A lone cysteine sat in the binding site of the target, a bacterial YcfA family protein, at the end of a strand just before a short glycine-serine loop. The binder built against this site was an antibody Fv.

Target sequence: MNWPSVKARQVLAALFRLGWVEIRQCGSHKTLARTGWPNYIWAFSDGDELGRKMLSRIAKHTGLTPEDL

Starting design: VH: EVQLVQSGAEVKKPGASVKVSCKASGYTFDNNLIHWVRQAPGQGLEWIGGIVTDVGIAKYRQKFQGRVTMTADTSTSTVYMELSSLRSEDTAVYYCARYPNGGGSYYNDGLMEVWGQGTLVTVSS VL: DVQVTQSPSSLSASVGDRVTITCRSSQSLLYKDGINSLSWYLHKPGKAPQLLIYEASNRESGVPDRFSGSGSGTDFTLTISSLQPEDFATYYCMQSKEDPNTFGQGTKVEIK

Predicted starting complex, target first:
Amino acid sequence: MNWPSVKARQVLAALFRLGWVEIRQCGSHKTLARTGWPNYIWAFSDGDELGRKMLSRIAKHTGLTPEDL
Amino acid sequence: EVQLVQSGAEVKKPGASVKVSCKASGYTFDNNLIHWVRQAPGQGLEWIGGIVTDVGIAKYRQKFQGRVTMTADTSTSTVYMELSSLRSEDTAVYYCARYPNGGGSYYNDGLMEVWGQGTLVTVSS
Amino acid sequence: DVQVTQSPSSLSASVGDRVTITCRSSQSLLYKDGINSLSWYLHKPGKAPQLLIYEASNRESGVPDRFSGSGSGTDFTLTISSLQPEDFATYYCMQSKEDPNTFGQGTKVEIK
């Protein structure tokens, strides 16, 4: 996978475009939900820079692809 | 059955460090919020911090910032809390607790639903 | 930090009594979806804490129906409608809307 380096807010926006919704914010963590997927806990701050390894971990649980960014 | 099993009691000198483990079983250990909470003798519950295990992001209560490190090892389904520069007031029972991850139900999100059995850390001269 | 303050700090009661514990937050705990980020825990010496009530008013699975939670915004109440011998414990509220998560000071419920 050819992952760019991107800000966490951009990744979160991409997850929303994929059909993820924020169902809860609890302190610094968000719970994201999508029909047919287990909930996903989002712990990143908007300004965090996410690289290849981190994006691959997110993709494993969310269905994110490099093309979505 | 989801379980959290913690490492055994520790006795430490002031200035030392302690590393408490919390091993999870009975669920997929990847995107989990694990909290750490302590109770000193005669005191209430105190939140120390939490870690989201898959991505390894931890947040700490400010009073512990700089002395606490939380880490996760997904290959062993284990989280760790290390507290350094120990003082006598750090004597407490330390608990890990799971932040629930329930599909389609957001009422599981802000909770400490499953708790480890606790680890007594005693700091004495 | 968001402060949560419990009242009373302790109480003595008999089996069968109705017990009421309050929790007041320094900020509203109401999330934008209308859900309050307030939970209640029971803690006995030598045991791990136990979740009783989440989102102010929802009873956790396996918790007896004599436990109920109410309130919204800044003011919350845990009620035990008919106290049982196993209910003598310390009770904590916790807010989880803002970092850091914070517990109330605890309310010790003792046998009279």

All structures and binding outcomes here came from computation, not measurement. Numbering is sequential along each chain, and residues without a heavy-chain or light-chain label belong to the target.

In the starting design, the light chain met the stretch from Glu22 to Ser28, while the heavy chain covered Cys26, His29, Ile41, Ala43 and Phe44 and reached the helical His61. Each candidate was made from, and compared with, the best design so far, called the reference.

## Candidate 1: heavy-chain 57

The heavy-chain isoleucine 57 to phenylalanine mutant was predicted to bind far less avidly than the reference. The isoleucine, in CDR-H2, had rested against Ala43 and Phe44. The ring may have been too bulky there, but the mutant could not be placed reliably enough to tell.

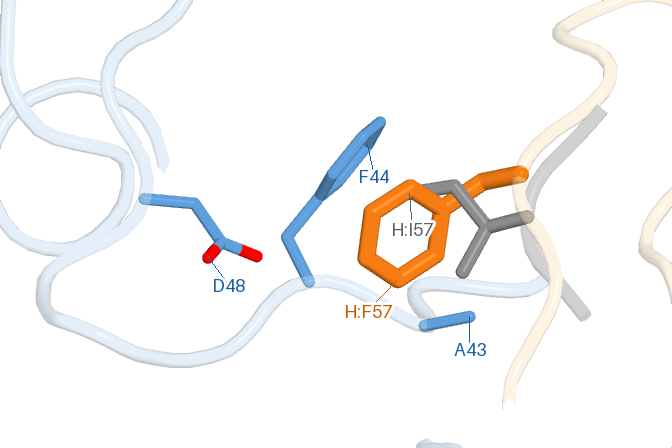
Heavy-chain isoleucine 57 to phenylalanine, with the old side chain gray, the new one orange, and target Ala43, Phe44 and Asp48 blue. Each close-up shows one of several predicted models, with close polar atoms joined by dashes; the description keeps to bonds found in a majority of the models.

## Candidate 2: heavy-chain 106

For heavy-chain tyrosine 106 to glutamate, predicted binding was sharply up. The CDR-H3 tyrosine had leaned on Ile23, whereas the glutamate only grazed Thr35. Elsewhere, heavy-chain Leu33 gained packing against Cys26, while some packing against His61 and Ser28 disappeared. A charged side chain may have suited this peripheral position, though the contacts hardly explained so large a gain. This became the reference.

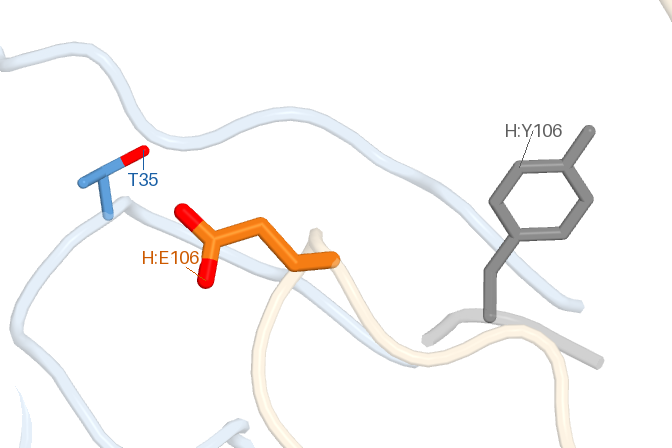
Heavy-chain tyrosine 106 to glutamate near target Thr35, with the old binder overlaid on the new pose.

## Candidate 3: heavy-chain 103

Heavy-chain glycine 103 to tyrosine appeared detrimental to modelled binding. Neither residue made lasting contact with the target, so the cost may have arisen within CDR-H3, where glycine would allow backbone shapes that tyrosine resists.

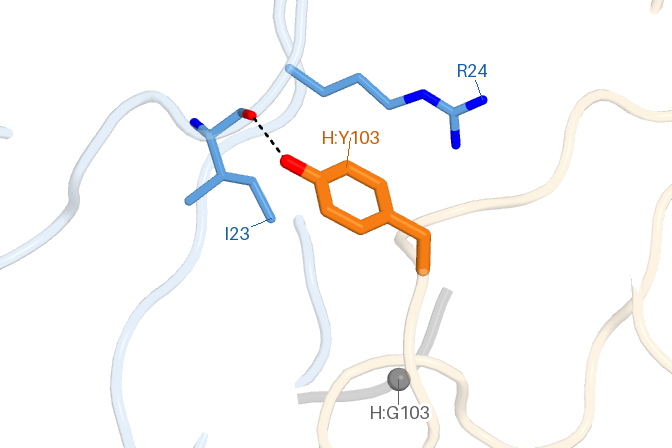
Heavy-chain glycine 103 to tyrosine with target Ile23 and Arg24, the old binder overlaid on the new pose.

## Candidate 4: heavy-chain 105

The heavy-chain serine 105 to tyrosine mutant was expected to bind less avidly than the reference. It exchanged a faint contact with Asn39 for an equally faint one with Gly36, and the backbone of heavy-chain Gly102 gained a hydrogen bond to Asn39. These changes did not explain the decline.

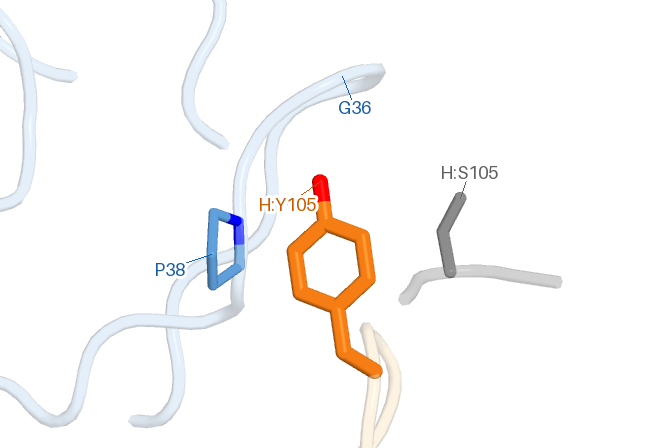
Heavy-chain serine 105 to tyrosine near target Gly36 and Pro38, with the old binder overlaid on the new pose.

## Candidate 5: heavy-chain 57, light-chain 97

For heavy-chain isoleucine 57 to valine with light-chain lysine 97 to leucine, predicted binding was up. The smaller valine kept the packing against Ala43 and Phe44. In CDR-L3, the lysine's backbone hydrogen bond to Gln25 gave way to slight contact with Gln25 and Gly27, and light-chain Tyr31 came off Arg24. The contacts offered no clear reason for the gain, and neither substitution could be credited alone. Both were carried into the new reference.

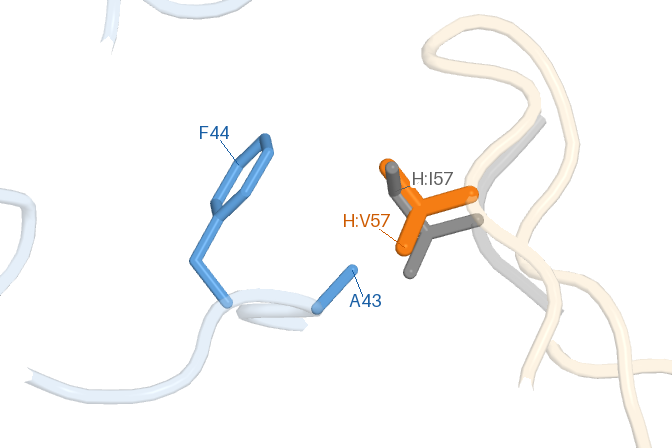
Heavy-chain isoleucine 57 to valine beside target Ala43 and Phe44.

## Candidate 6: heavy-chain 59, light-chain 101

Heavy-chain lysine 59 to glutamate with light-chain asparagine 101 to aspartate appeared highly detrimental to computed binding. The lysine had hydrogen-bonded to Ser28 and the Ala43 backbone; glutamate, which cannot donate such bonds, merely brushed Ser28. The light-chain position lost marginal contacts with Cys26 and Gly27, the pose shifted, and heavy-chain Asp54 lost its salt bridge to Lys60. Removing the donor was a plausible but unisolated cause.

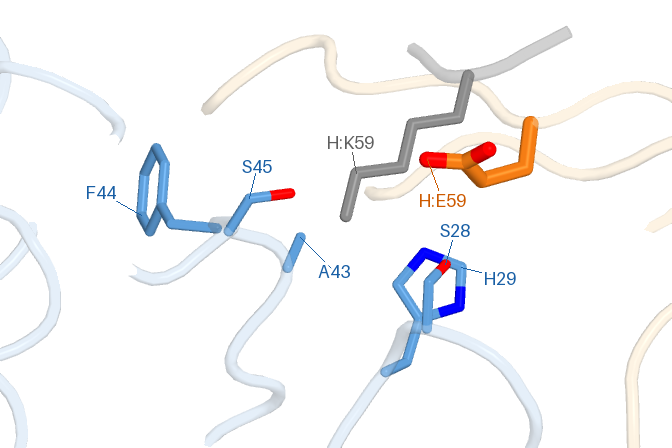
Heavy-chain lysine 59 to glutamate with target Ser28, His29, Ala43, Phe44 and Ser45.

## Candidate 7: heavy-chain 106, light-chain 99

The mutant combining heavy-chain glutamate 106 to isoleucine and light-chain aspartate 99 to glutamate was predicted to bind far less avidly than the reference. The aspartate had hydrogen-bonded to both the side chain and backbone of Ser28; the longer glutamate bonded to His29 instead. The isoleucine's backbone bonded to Asn39, but the binder moved and heavy-chain Lys59 lost its hydrogen bonds. Disruption around Ser28 may have outweighed the new contacts.

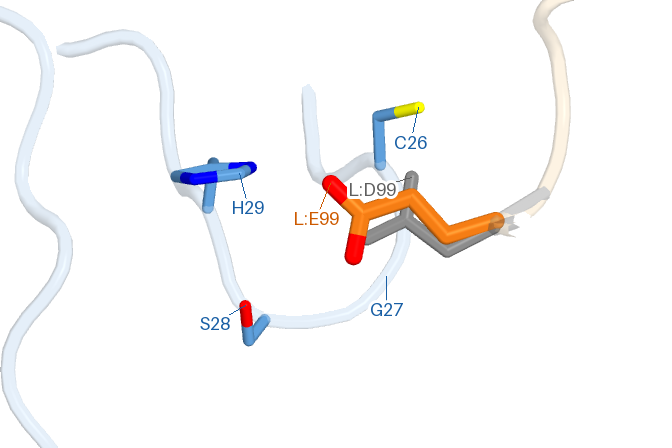
Light-chain aspartate 99 to glutamate beside target Cys26 through His29, with the old binder overlaid on the new pose.

## Candidate 8: heavy-chain 32, light-chain 32

For heavy-chain asparagine 32 to isoleucine with light-chain lysine 32 to tyrosine, predicted binding was steeply down. The heavy-chain position skimmed Ile41 either way. The CDR-L1 lysine had formed a salt bridge with Glu22, which the neutral tyrosine scarcely reached. That lost charge pair probably contributed, though heavy-chain contacts with Asn39 and Arg24 also went.

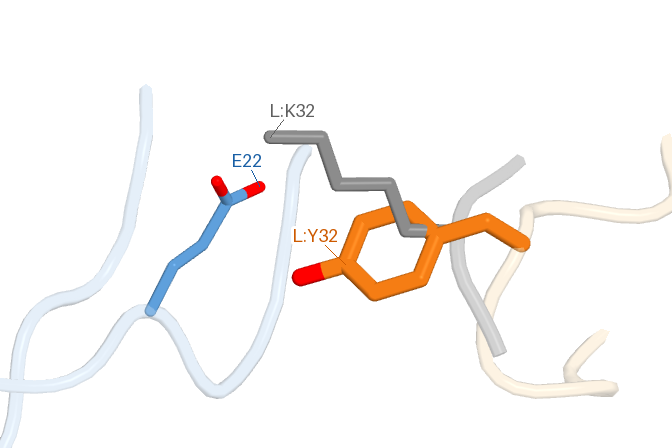
Light-chain lysine 32 to tyrosine beside target Glu22.

## Candidate 9: heavy-chain 33 and 111

Heavy-chain leucine 33 to methionine with heavy-chain leucine 111 to phenylalanine appeared severely detrimental to modelled binding. The first leucine had covered Cys26 and His29, but methionine kept only His29. The second had lain against Arg24, while phenylalanine found no stable partner, and the pose changed. Since both replacements were hydrophobic, shape seemed to matter at one or both positions.

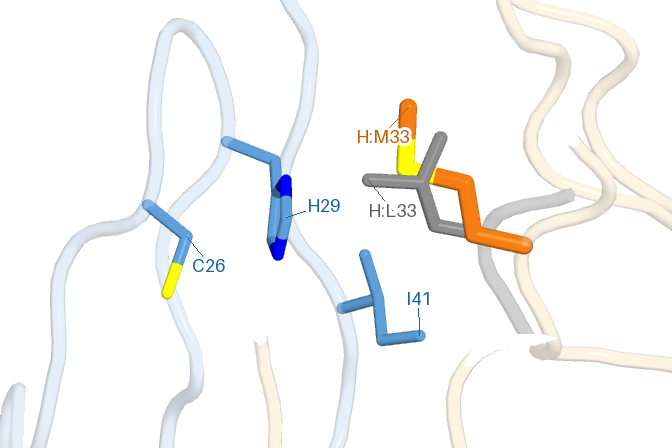
Heavy-chain leucine 33 to methionine with target Cys26, His29 and Ile41.

## Candidate 10: heavy-chain 57 and 101

The mutant pairing heavy-chain valine 57 to isoleucine with heavy-chain asparagine 101 to aspartate was expected to bind far less avidly than the reference. The restored isoleucine still met Ala43 and Phe44. The CDR-H3 asparagine had hydrogen-bonded with Asn39 and packed against it and Ile41, whereas aspartate made only glancing contacts. A charge may have been unwelcome beside hydrophobic Ile41, although the reversion could also have contributed.

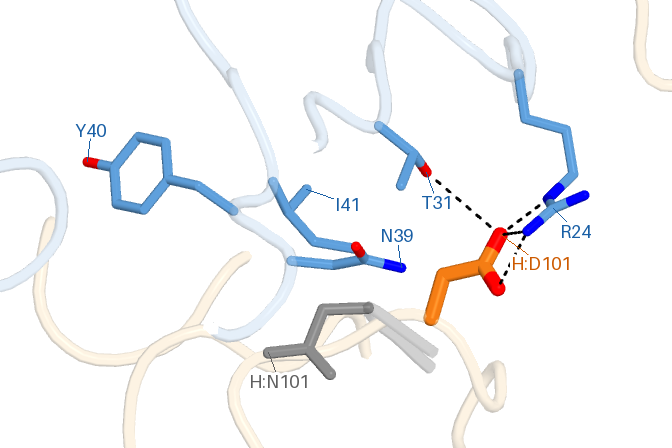
Heavy-chain asparagine 101 to aspartate with target Arg24, Thr31, Asn39, Tyr40 and Ile41.

## Candidate 11: heavy-chain 103

For heavy-chain glycine 103 to tyrosine, now on the updated reference, predicted binding was down. Unlike the glycine, the ring reached Trp37 and Pro38, and neighbouring backbone bonded to Asn39. However, heavy-chain Asn101 lost a hydrogen bond to Asn39 and heavy-chain Leu111 left Arg24, again suggesting that the loop's shape depended on glycine.

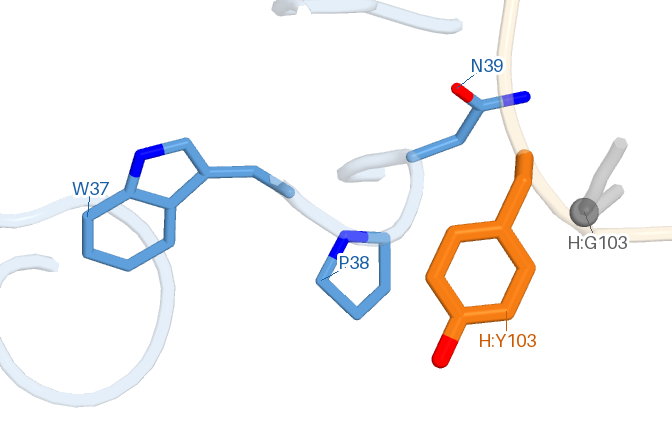
Heavy-chain glycine 103 to tyrosine near target Trp37, Pro38 and Asn39.

## Candidate 12: heavy-chain 110

Heavy-chain glycine 110 to tyrosine appeared inconsequential for computed binding. The glycine had no persistent contact, and the tyrosine only grazed Arg24. New CDR-H3 backbone hydrogen bonds to Arg24 may have offset lost packing there and lost contacts with Asn39. The reference stood.

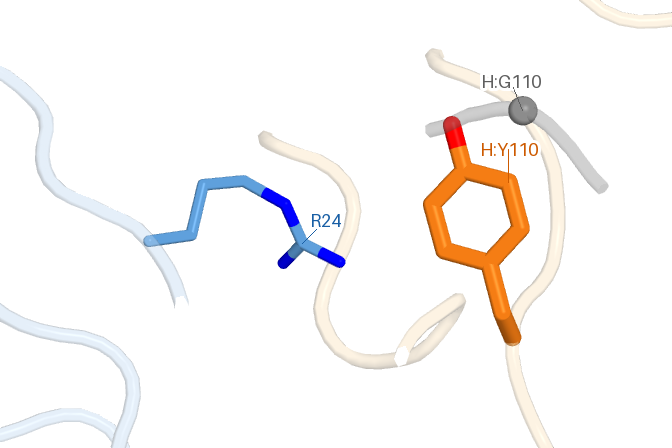
Heavy-chain glycine 110 to tyrosine near target Arg24, with the old binder overlaid on the new pose.

## Candidate 13: heavy-chain 111, light-chain 97

The mutant carrying heavy-chain leucine 111 to tyrosine and light-chain leucine 97 to tryptophan was predicted to bind far less avidly than the reference. The tryptophan replaced faint contacts with a backbone hydrogen bond to Gly27, but the tyrosine gave up the packing against Arg24. The pose shifted, and heavy-chain Asn101 lost its hydrogen bonds with Asn39. As in candidate 9, a ring seemed ill suited to heavy-chain position 111, though neither candidate tested it alone.

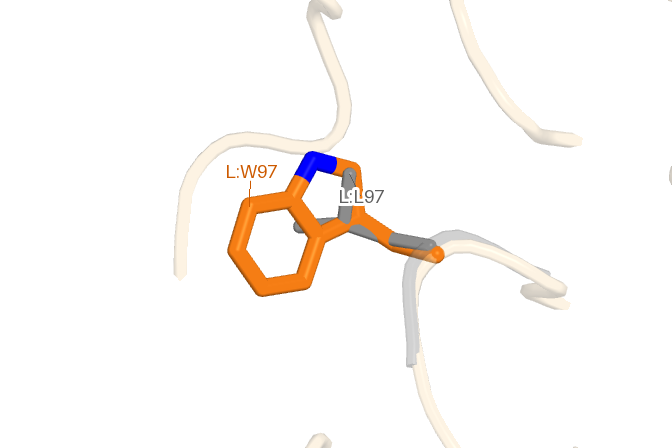
Light-chain leucine 97 to tryptophan, with the old binder overlaid on the new pose and no target residue near enough to draw.

## Candidate 14: light-chain 99

For light-chain aspartate 99 to leucine, predicted binding was sharply down. Leucine stayed against Gly27 but lost the packing and hydrogen bonds with Ser28, and heavy-chain Lys59 lost its bond to the Ala43 backbone. Together with candidate 7, this suggested that the target's loop favored a short hydrogen-bond acceptor.

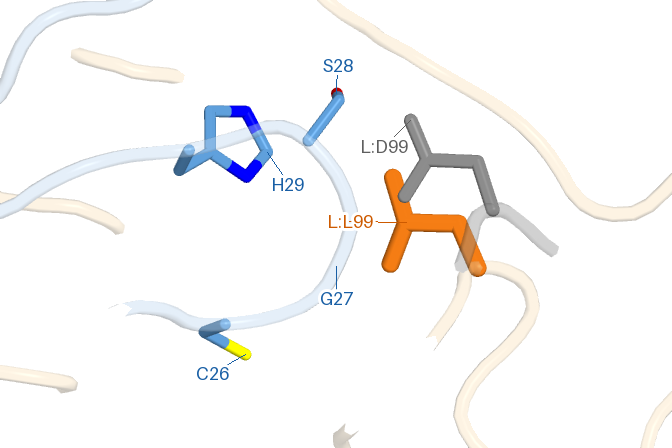
Light-chain aspartate 99 to leucine beside target Cys26, Gly27, Ser28 and His29.

## Candidate 15: heavy-chain 105

Heavy-chain serine 105 to tyrosine, repeated on the updated reference, appeared inconsequential for modelled binding and was not kept. The ring settled against Ile23, where serine had made no stable contact, yet brought no net benefit. Its cost in candidate 4 apparently depended on the surrounding design.

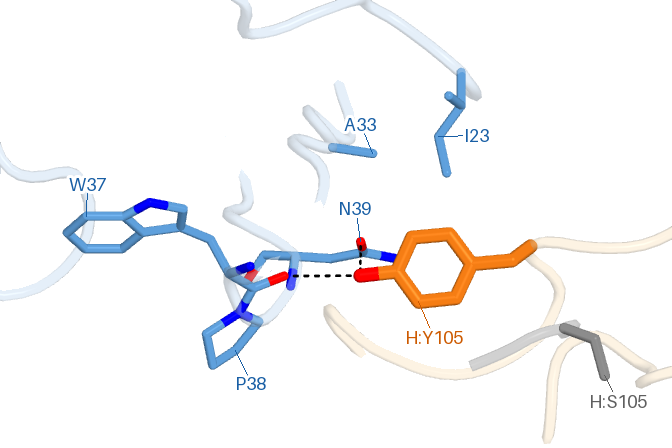
Heavy-chain serine 105 to tyrosine with target Ile23, Ala33, Trp37, Pro38 and Asn39.

## Candidate 16: heavy-chain 54

The heavy-chain aspartate 54 to tyrosine mutant was expected to bind far less avidly than the reference. The CDR-H2 aspartate had held the target's helix through a salt bridge with Lys60 and a hydrogen bond to His61. Tyrosine instead lay against Arg57 and His61, and CDR-H3 lost contacts with Asn39 and Arg24. On this basic surface, packing seemed a poor replacement for negative charge.

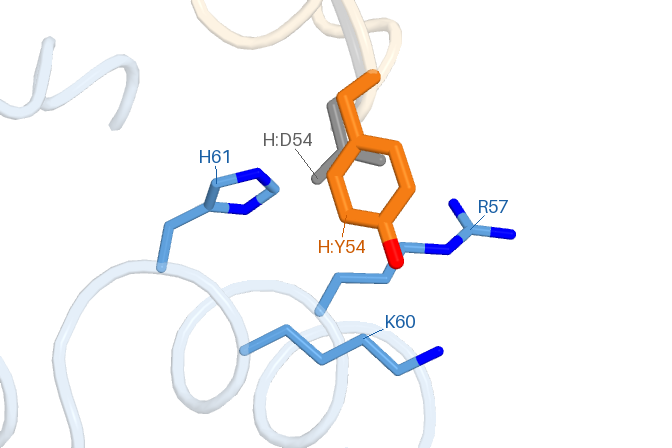
Heavy-chain aspartate 54 to tyrosine beside target Arg57, Lys60 and His61.

## Candidate 17: heavy-chain 30 and 99

For heavy-chain aspartate 30 to asparagine with heavy-chain tyrosine 99 to methionine, predicted binding was far down. The aspartate had lacked a steady partner, and the asparagine just brushed His61. The tyrosine had spanned Arg24 and Cys26, whereas methionine retained only Cys26. Losing the broad ring may have mattered, as may removing a negative charge near the basic helix.

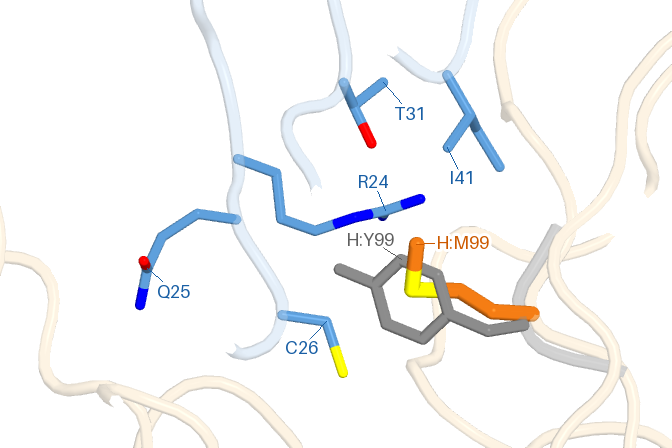
Heavy-chain tyrosine 99 to methionine with target Arg24, Gln25, Cys26, Thr31 and Ile41.

## Candidate 18: heavy-chain 54 and 57

Heavy-chain aspartate 54 to threonine with heavy-chain valine 57 to leucine appeared strongly detrimental to computed binding. No dependable pose emerged, so the new contacts were unknown. Neutral threonine could not have reproduced the salt bridge to Lys60, and leucine's different branching may have fitted Ala43 and Phe44 poorly.

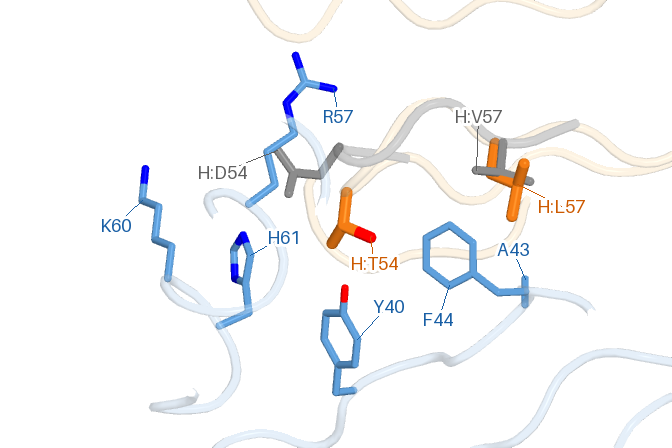
Heavy-chain aspartate 54 to threonine and valine 57 to leucine with target Tyr40, Ala43, Phe44, Arg57, Lys60 and His61.

## What the predictions favored

The best design was candidate 5, predicted to bind far better than the start. It carried heavy-chain tyrosine 106 to glutamate, heavy-chain isoleucine 57 to valine and light-chain lysine 97 to leucine.

Final design: VH: EVQLVQSGAEVKKPGASVKVSCKASGYTFDNNLIHWVRQAPGQGLEWIGGIVTDVGVAKYRQKFQGRVTMTADTSTSTVYMELSSLRSEDTAVYYCARYPNGGGSEYNDGLMEVWGQGTLVTVSS VL: DVQVTQSPSSLSASVGDRVTITCRSSQSLLYKDGINSLSWYLHKPGKAPQLLIYEASNRESGVPDRFSGSGSGTDFTLTISSLQPEDFATYYCMQSLEDPNTFGQGTKVEIK

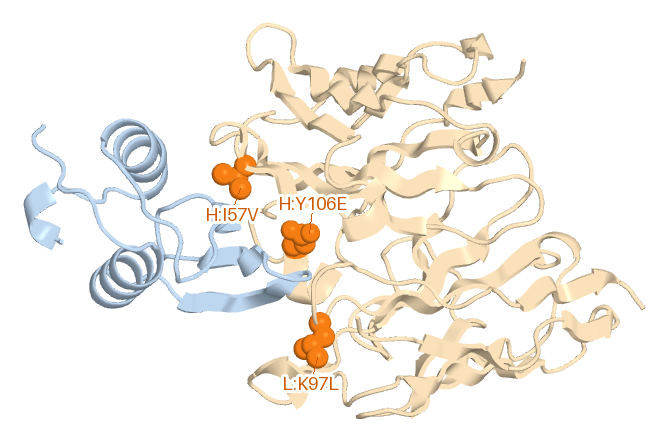
The final complex, with the target pale blue, the binder pale orange, and side chains differing from the start as orange spheres.

The predictions favored closely matched polar partners. The clearest cases, each tested alone, were short acidic side chains: heavy-chain Asp54 facing Lys60 and His61, and light-chain Asp99 facing Ser28. Paired substitutions gave less certain support to a donor at heavy-chain Lys59, a positive charge at light-chain Lys32 opposite Glu22, and a neutral amide at heavy-chain Asn101 beside Asn39.

For packing, the favored design placed compact aliphatic side chains at heavy-chain Val57 against Ala43 and Phe44, heavy-chain Leu33 against Cys26 and His29, and heavy-chain Leu111 against Arg24, with the ring of heavy-chain Tyr99 spanning Arg24 and Cys26. At the periphery, the predictions preferred glutamate at heavy-chain 106 and glycine at heavy-chain 103.

They argued against removing or lengthening the matched polar groups, and against adding aromatic bulk: no candidate that introduced a ring improved predicted binding, even when the ring found new contacts.